Researcher: The target is a YopT-type cysteine protease domain-containing protein from Endozoicomonas.

Target sequence: MDLYELARQCNGVVGWKFSQSNIKAVRLGGAGICAALSASWINYHAHDDSLANHFRSGGVGQPDILPIHNMMFLQESFNSHRIQLSKAQTQQLTNRQDHQLAATQKWFKMHGMILLTIARGHSAHQDVEYSIITSLAKSYSCYAYVIFGDVFASHSVAIWLGGSNYINGDICFFEPNYGEFWFESKQDFFRFFPAAFYQLRNSDRKCNESWIVMTYALSNRAL

Starting minibinder sequence: SGGSVTITLEGGEINAENVVEQVRRHLEKLDEVTLNMHATHGQWAEIQLSPEFDLLREYLQIIDVNPAKDADPDAPDVGARLIDVTLTVSKR

Backbone model:
């Protein structure tokens, strides 16, 4: 079952089909740009715009080359630490995530967004997906920048949590390899995400050893 | 200086009301509180979702959740798995 069919079974709607893996420059570069895409998605959405609009502006049937180049530069700024593996594989994963976490915080602050909370942890087994959604159960009117991985790979996704309280509200979910999904209710998304997590992990390594959830909101100066 | 403190809660001390009281009491005098709990996933989920804990959310900066040294990684019930939870709470 593909992710689009799973979303439909959870009452989700596909808003924009997209995959970074279909971008030639990303494939030739040998590294994904999921961290940059997810951060930019949050930034555009938070400022009443959309990442999709910027990728569609390159012409009919062609992705816009400039946004791709900008995403590759941004991704590099998040990855600026290259750690030569010596022995401590778990320490290497922590160091990469600490750098990405600091770079991302600085980047969001520069774009007028404030960090609300960081929730993070390590798991020896398959509880990463439930830790992520539990950390978001009482979040609303904010964005979640989510990182999960293992010693071999790291992946990033983005979530808009809507509503004026944590009980009611829609969810917009961005997966850099599949695009945008919309769920009318948080309950539907919380059913979808653990079921989809198996497919979101790089199946060879599962990406189930660590997780980070950063929540952000626009700076509100009028209150 | 405003200062900081590290507090550790164990056993029967681990509940939402005590977590909130300990943090609020120390934040009256200090700028930052680090609170450690040796808990189960289930206890942490219950605390995190409690109405009392909502009082801390505005000040809550970092939540670290890691497997405890004495955790059974093969335990079939995720809620019974032991974790070490660290809360970093500050006035900013």
């Amino acid at each position: 079952m593909d992710l689009y069919e799973l979303a439909r079974q959870c009452n989700g709607v596909v808003g924009w089909k997209f995959s970074q893996s279909n971008i030639k420059a990303v494939r030739l570069g040998g590294a994904g740009i999921c961290a940059a895409l997810s951060a930019s998605w949050i930034n555009y959405h938070a400022h009443d715009d959309s990442l999709a609009n910027h990728f569609r502006s390159g012409g009919v049937g062609q992705p816009d080359i400039l946004p791709i180049h900008n995403m590759m530069f941004l991704q590099e700024s998040f990855n600026s630490h290259r750690i030569q593996l010596s022995k401590a594989q778990t320490q290497q994963l922590t160091n990469r995530q600490d750098h990405q976490l600091a770079a991302t915080q600085k980047w969001f602050k520069m774009h007028g967004m404030i960090l609300l909370t960081i929730a993070r942890g390590h798991s020896a087994h398959q509880d990463v997906e439930y830790s992520i959604i539990t950390s978001l159960a009482k979040s609303y009117s904010c964005y979640a920048y989510v990182i999960f991985g293992d010693v071999f790979a790291s992946h990033s996704v983005a979530i808009w949590l809507g509503g004026s309280n944590y009980i009611n509200g829609d969810i917009c979910f961005f997966e850099p390899n599949y695009g945008e999904f919309w769920f009318e209710s948080k309950q539907d998304f919380f059913r979808f995400f653990p079921a989809a997590f198996y497919q979101l992990r790089n199946s060879d390594r599962k990406c189930n050893e660590s997780w980070i959830v950063m929540t952000y909101a626009l700076s509100n100066r009028a209150l | 200086s405003g200062g900081s403190v590290t507090i550790t809660l164990e056993g029967g001390e681990i509940n939402a009301e005590n977590v909130v009281e300990q943090v609020r009491r120390h934040l009256e005098k200090l700028d930052e509180v680090t609170l450690n709990m040796h808990a189960t996933h289930g206890q942490w989920a219950e605390i995190q979702l409690s109405p009392e804990f909502d009082l801390l959310r505005e000040y809550l900066q970092i939540i670290d959740v890691n497997p405890a040294k004495d955790a059974d990684p093969d335990a079939p019930d995720v809620g019974a798995r032991l974790i070490d939870v660290t809360l970093t709470v500050s006035k900013r």

Modeller: Every structure and outcome here is computed, with designs judged on predicted interfaces rather than measured binding.

Researcher: In binder strand 3, Ile62 only grazes the target's Ile118 and Arg120. What does p.Ile62Glu do?

Modeller: It scores far below the starting design, and no reliable pose emerges. A charge may be poorly tolerated beside the hydrophobic Ile118.

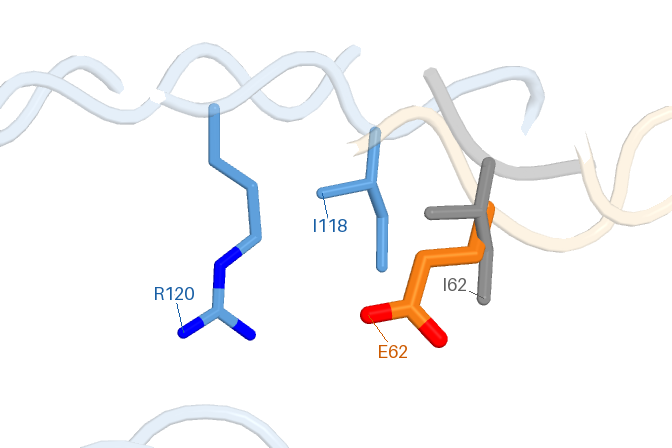
Mutation p.Ile62Glu near target Ile118 and Arg120, with the old side chain gray, the new one orange and target residues blue. Only one of the repeated predictions is pictured each time, with dashes for its possible hydrogen bonds; the discussion ignores those that don't recur across predictions.

Researcher: Next door, binder Gln61 makes a backbone hydrogen bond with target Ile118. How about p.Gln61Val?

Modeller: This scores far above the start and becomes the current lead. Val61 pairs its backbone with target Leu116 as well as Ile118, and rests against Thr117. Valine's branched side chain favors strands, which probably steadies the pairing.

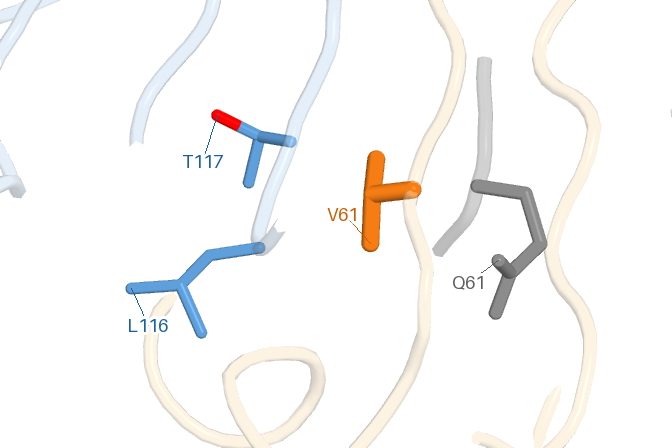
Mutation p.Gln61Val with target Leu116 and Thr117.

Researcher: And p.Val61Arg, replacing that valine against target Thr117?

Modeller: The variant falls far below the current lead. Arg61 keeps the backbone bond to target Ile118 but loses Leu116 and Thr117. Like glutamine, it may be too long and flexible here.

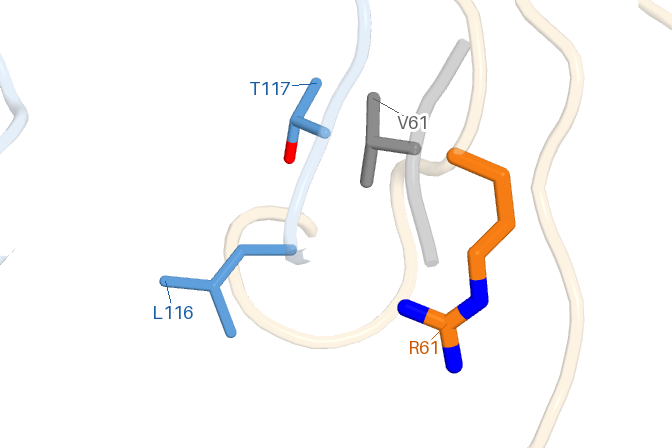
Mutation p.Val61Arg with target Leu116 and Thr117.

Researcher: The binder's terminal Arg92 brushes target Ile114, Leu115, Leu116 and Leu223. What about p.Arg92Lys?

Modeller: It scores below the current lead. Lys92 skims target Leu116 and Ala222, and binder Val78 leaves target Asp127. Such faint contacts offer no clear explanation.

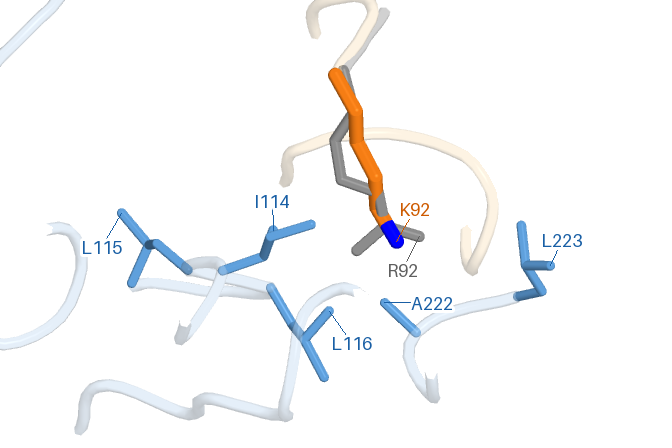
Mutation p.Arg92Lys with target Ile114, Leu115, Leu116, Ala222 and Leu223.

Researcher: Ala80, in a binder loop, has no lasting target contact. Does p.Ala80Asp matter?

Modeller: The two designs score about level, so the current lead stays. Asp80 also stays clear of the target, which probably makes its charge harmless.

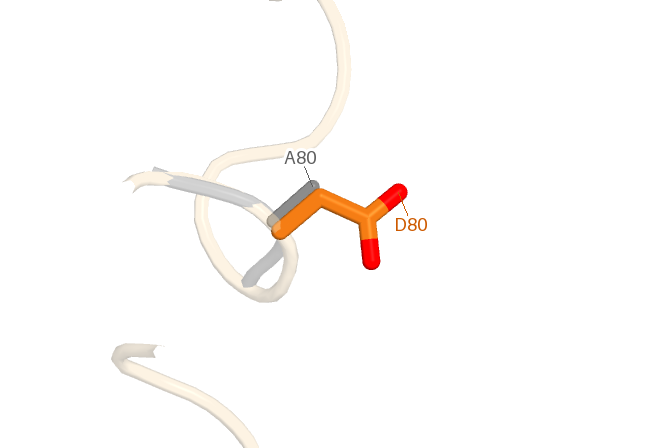
Mutation p.Ala80Asp, with no target residue near enough to draw.

Researcher: In binder helix 2, Leu49's backbone hydrogen-bonds to target Lys138. What happens with p.Leu49Met?

Modeller: It roughly ties with the current lead and is not kept. Met49 retains that bond, which needs no particular side chain, and adds packing on target Ala137 to little apparent effect.

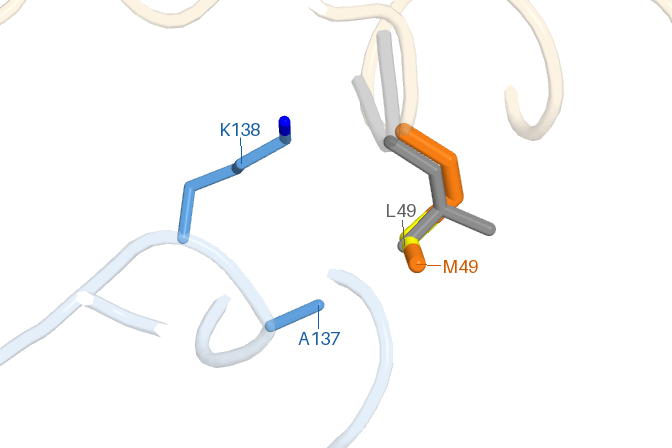
Mutation p.Leu49Met with target Ala137 and Lys138.

Researcher: Binder Ile63 pairs its backbone with target Ile118 and Arg120 and lies against Ala119. And p.Ile63Glu?

Modeller: Again the score is about level, and the current lead stands. The pose is different, though: Glu63 hydrogen-bonds to target Gln105, contacts Ile118 and has a backbone bond to Arg120. The tie therefore doesn't show that glutamate suits the original arrangement.

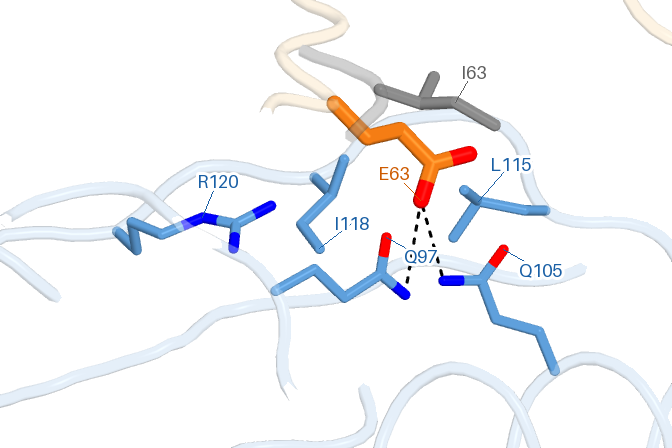
Mutation p.Ile63Glu, the old binder laid onto the new pose, with target Gln97, Gln105, Leu115, Ile118 and Arg120.

Researcher: Binder Asp64 forms a salt bridge with target Arg120, while Pro67 sits against target His122 and Ala124. How does p.Asp64Glu + p.Pro67Phe fare?

Modeller: Far below the current lead, with no dependable pose. Replacing a rigid proline with a bulky aromatic could disturb the strand's end, but this round cannot separate the mutations.

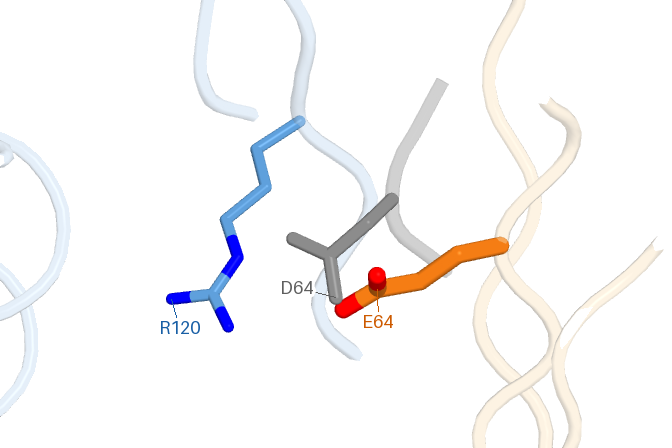
Mutation p.Asp64Glu, the variant laid onto the earlier design's pose, with target Arg120.

Researcher: What about p.Asp64Glu alone, at that salt bridge to target Arg120?

Modeller: It scores above the current lead and takes its place, which points to Phe67 as the pair's problem. Glu64 only grazes Arg120. The pose shifts, binder Trp44 settles on target Ser131, Thr134 and Ser135, and binder Leu49 and Ser50 lose their backbone bonds to target Lys138. The gain may come from this repositioning.

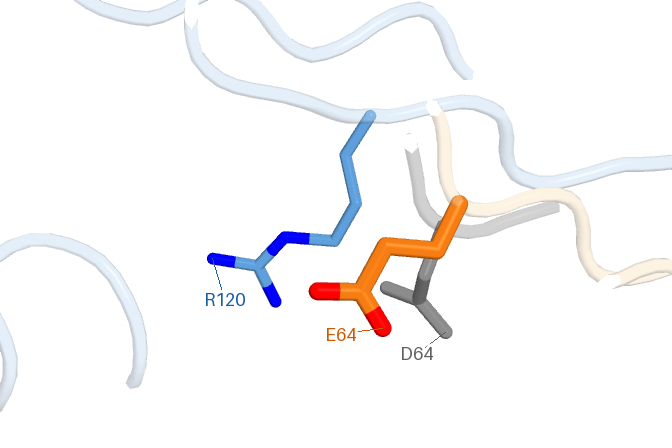
Mutation p.Asp64Glu with target Arg120.

Researcher: Gln48, in binder helix 2, now leans on target Lys138. What does p.Gln48Met give?

Modeller: A score below the current lead. Met48 packs against target Thr134 and the pose shifts, restoring the bonds to Lys138 but removing binder Trp44 from its helical patch. That trade seems unfavorable.

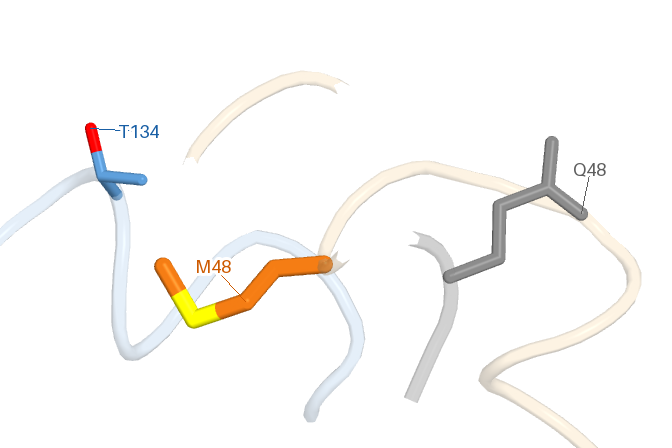
Mutation p.Gln48Met, the old binder laid onto the new pose, with target Thr134.

Researcher: Binder Leu60, in strand 3, rests on target Leu115. And p.Leu60Pro?

Modeller: That lands far below the current lead, without a trustworthy pose. Proline lacks a backbone NH and fits strands poorly, so it likely distorts the pairing while sacrificing leucine's hydrophobic contact.

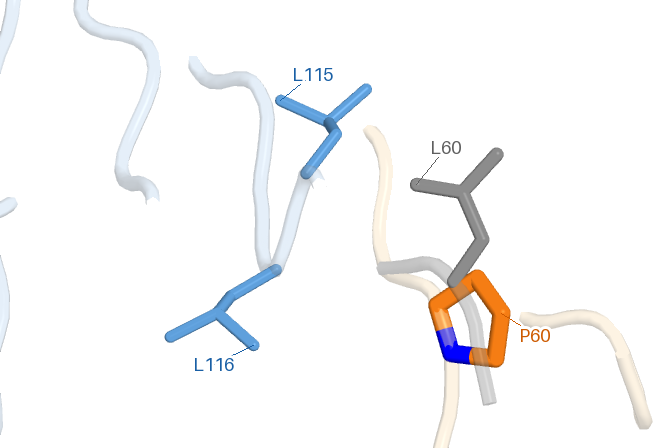
Mutation p.Leu60Pro with target Leu115 and Leu116.

Researcher: Binder Val61 contacts target Leu116, Thr117 and Ile118, and loop residue Arg81 forms a salt bridge with target Asp127. What of p.Val61Ser + p.Arg81Leu?

Modeller: Together they score far below the current lead, and the binder finds no convincing placement. Serine favors strands less than valine, and leucine cannot form a salt bridge; either or both could be responsible.

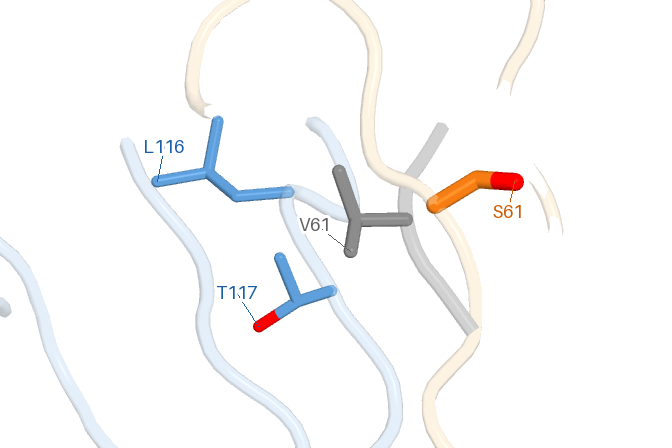
Mutation p.Val61Ser with target Leu116 and Thr117.

Researcher: Binder Leu49 now has no persistent target contact. How does p.Leu49Arg compare?

Modeller: It comes out above the current lead and replaces it. Arg49 merely brushes target Tyr166, but the pose shifts: binder Phe53 meets target Lys138 and binder Asp54 hydrogen-bonds to target Tyr140, while binder Trp44 leaves its patch. The benefit appears indirect.

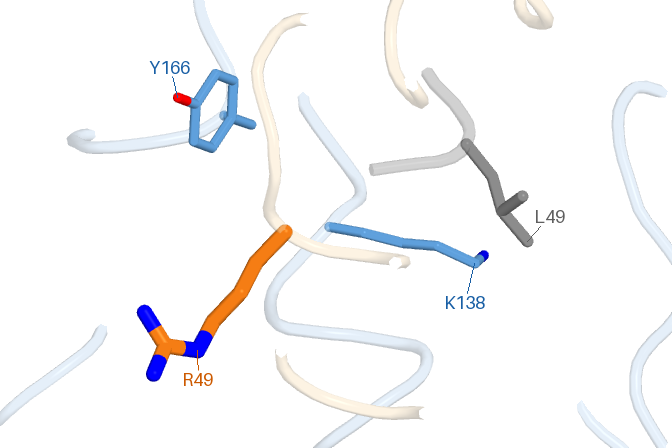
Mutation p.Leu49Arg, the old binder laid onto the new pose, with target Lys138 and Tyr166.

Researcher: Binder Gln48 still touches target Lys138. What does p.Gln48Met do in this background?

Modeller: It scores below the current lead. Met48 lies on target Thr134 and Ser135, but binder Pro51, Phe53 and Asp54 lose contacts with target Tyr166, Lys138 and Tyr140, respectively. Those losses may outweigh the new packing.

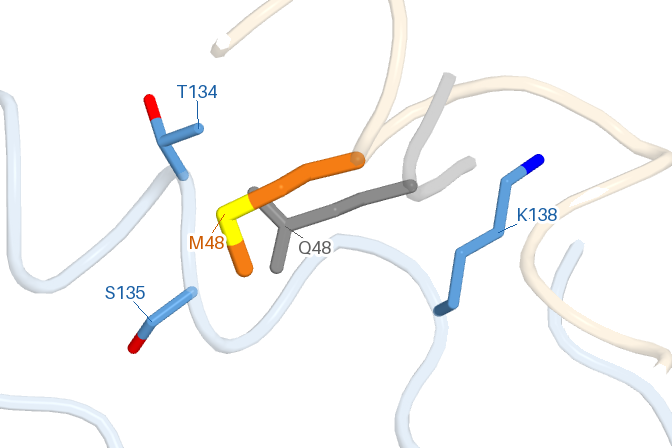
Mutation p.Gln48Met with target Thr134, Ser135 and Lys138.

Researcher: And p.Ile62Glu here, where binder Ile62 lightly touches target Ile118?

Modeller: Once more it drops far below the current lead, with no reliable pose. The repeat suggests that isoleucine matters beyond its slight contact, perhaps by supporting the binder's own strand.

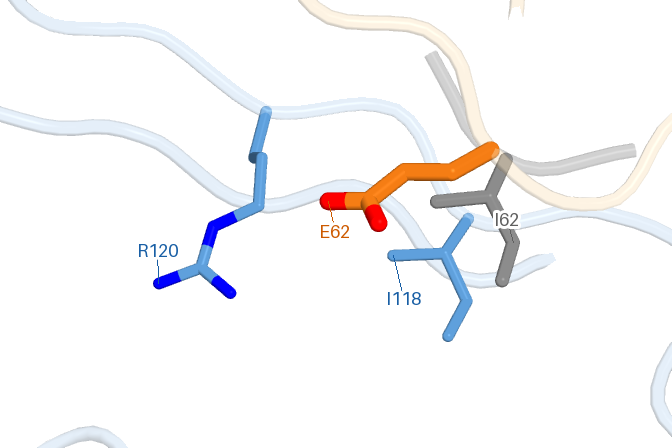
Mutation p.Ile62Glu with target Ile118 and Arg120.

Researcher: Val78, in a binder loop, sits against target Tyr130. What about p.Val78Leu?

Modeller: The score is far below the current lead's. Leu78 contacts target Asp127 instead, and binder His41 also loses Tyr130. The larger side chain may not fit valine's space.

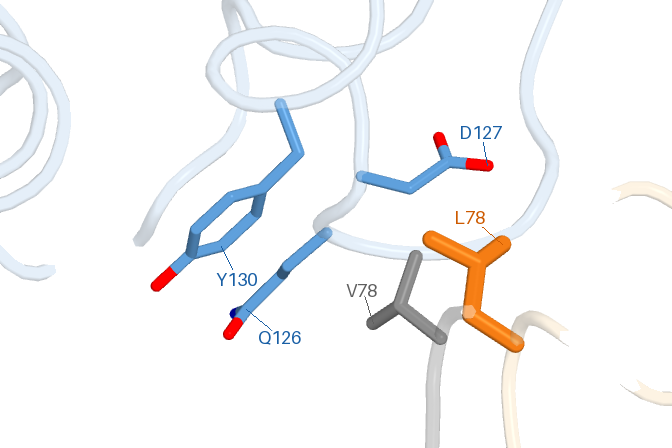
Mutation p.Val78Leu with target Gln126, Asp127 and Tyr130.

Researcher: In binder helix 2, His41 packs against target Tyr130 and Gln48 against target Lys138. How does p.His41Tyr + p.Gln48Met do?

Modeller: The pair scores above the current lead and succeeds it. Tyr41 hydrogen-bonds to target Ser131, including its backbone. Met48 covers target Thr134 and Ser135, and binder Trp44 packs on target Ser131, Thr134 and Trp211. Since Met48 alone scored below the same lead, tyrosine probably makes the difference, perhaps by anchoring the helix, though it was never tried alone.

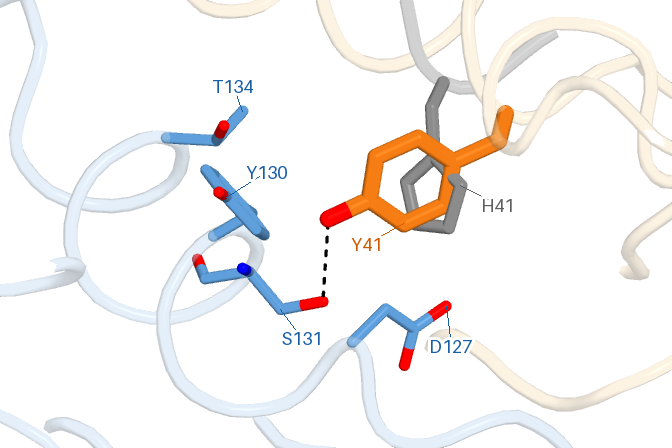
Mutation p.His41Tyr with target Asp127, Tyr130, Ser131 and Thr134.

Researcher: Which design is best overall?

Modeller: That one, carrying p.His41Tyr + p.Gln48Met + p.Leu49Arg + p.Gln61Val + p.Asp64Glu. It scores far above the start, with a confidently predicted interface.

Final sequence: SGGSVTITLEGGEINAENVVEQVRRHLEKLDEVTLNMHATYGQWAEIMRSPEFDLLREYLVIIEVNPAKDADPDAPDVGARLIDVTLTVSKR

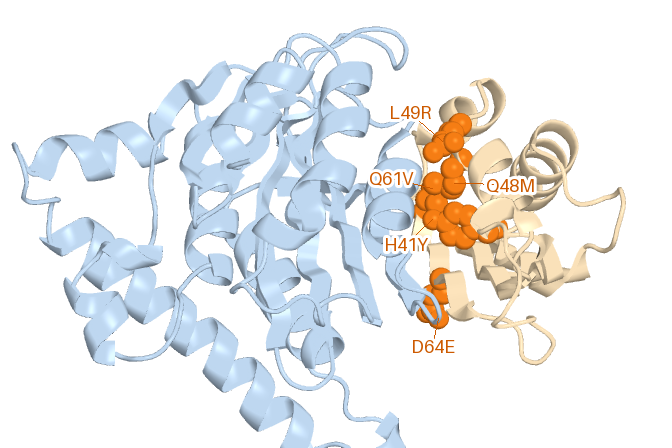
The final complex, target pale blue and binder pale orange, with side chains that differ from the start as orange spheres.

Researcher: What does this target want from a binder?

Modeller: The predictions favor a binder strand pairing its backbone with target Leu116, Ile118, Arg120 and His122 through binder Val61, Ile63 and Val65. Compact, branched valine suits position 61, flanked by hydrophobic Leu60 and Ile62 against target Leu115 and Ile118. Further along, they favor Glu64 beside target Arg120, and retaining Asn66 and Pro67 at target His122.

They also favor a binder helix along target Ser131 to Lys138, with Tyr41 supplying hydrogen bonds, Trp44 and Met48 supplying packing, and Arg49 reaching target Thr134. Binder Arg57 and Arg81 add hydrogen bonds to target Tyr140 and His125, respectively.

On the binder, the predictions argue against proline at 60, long polar side chains at 61, glutamate at 62, leucine at 78, lysine at 92, methionine at 48 without Tyr41, and probably phenylalanine at 67.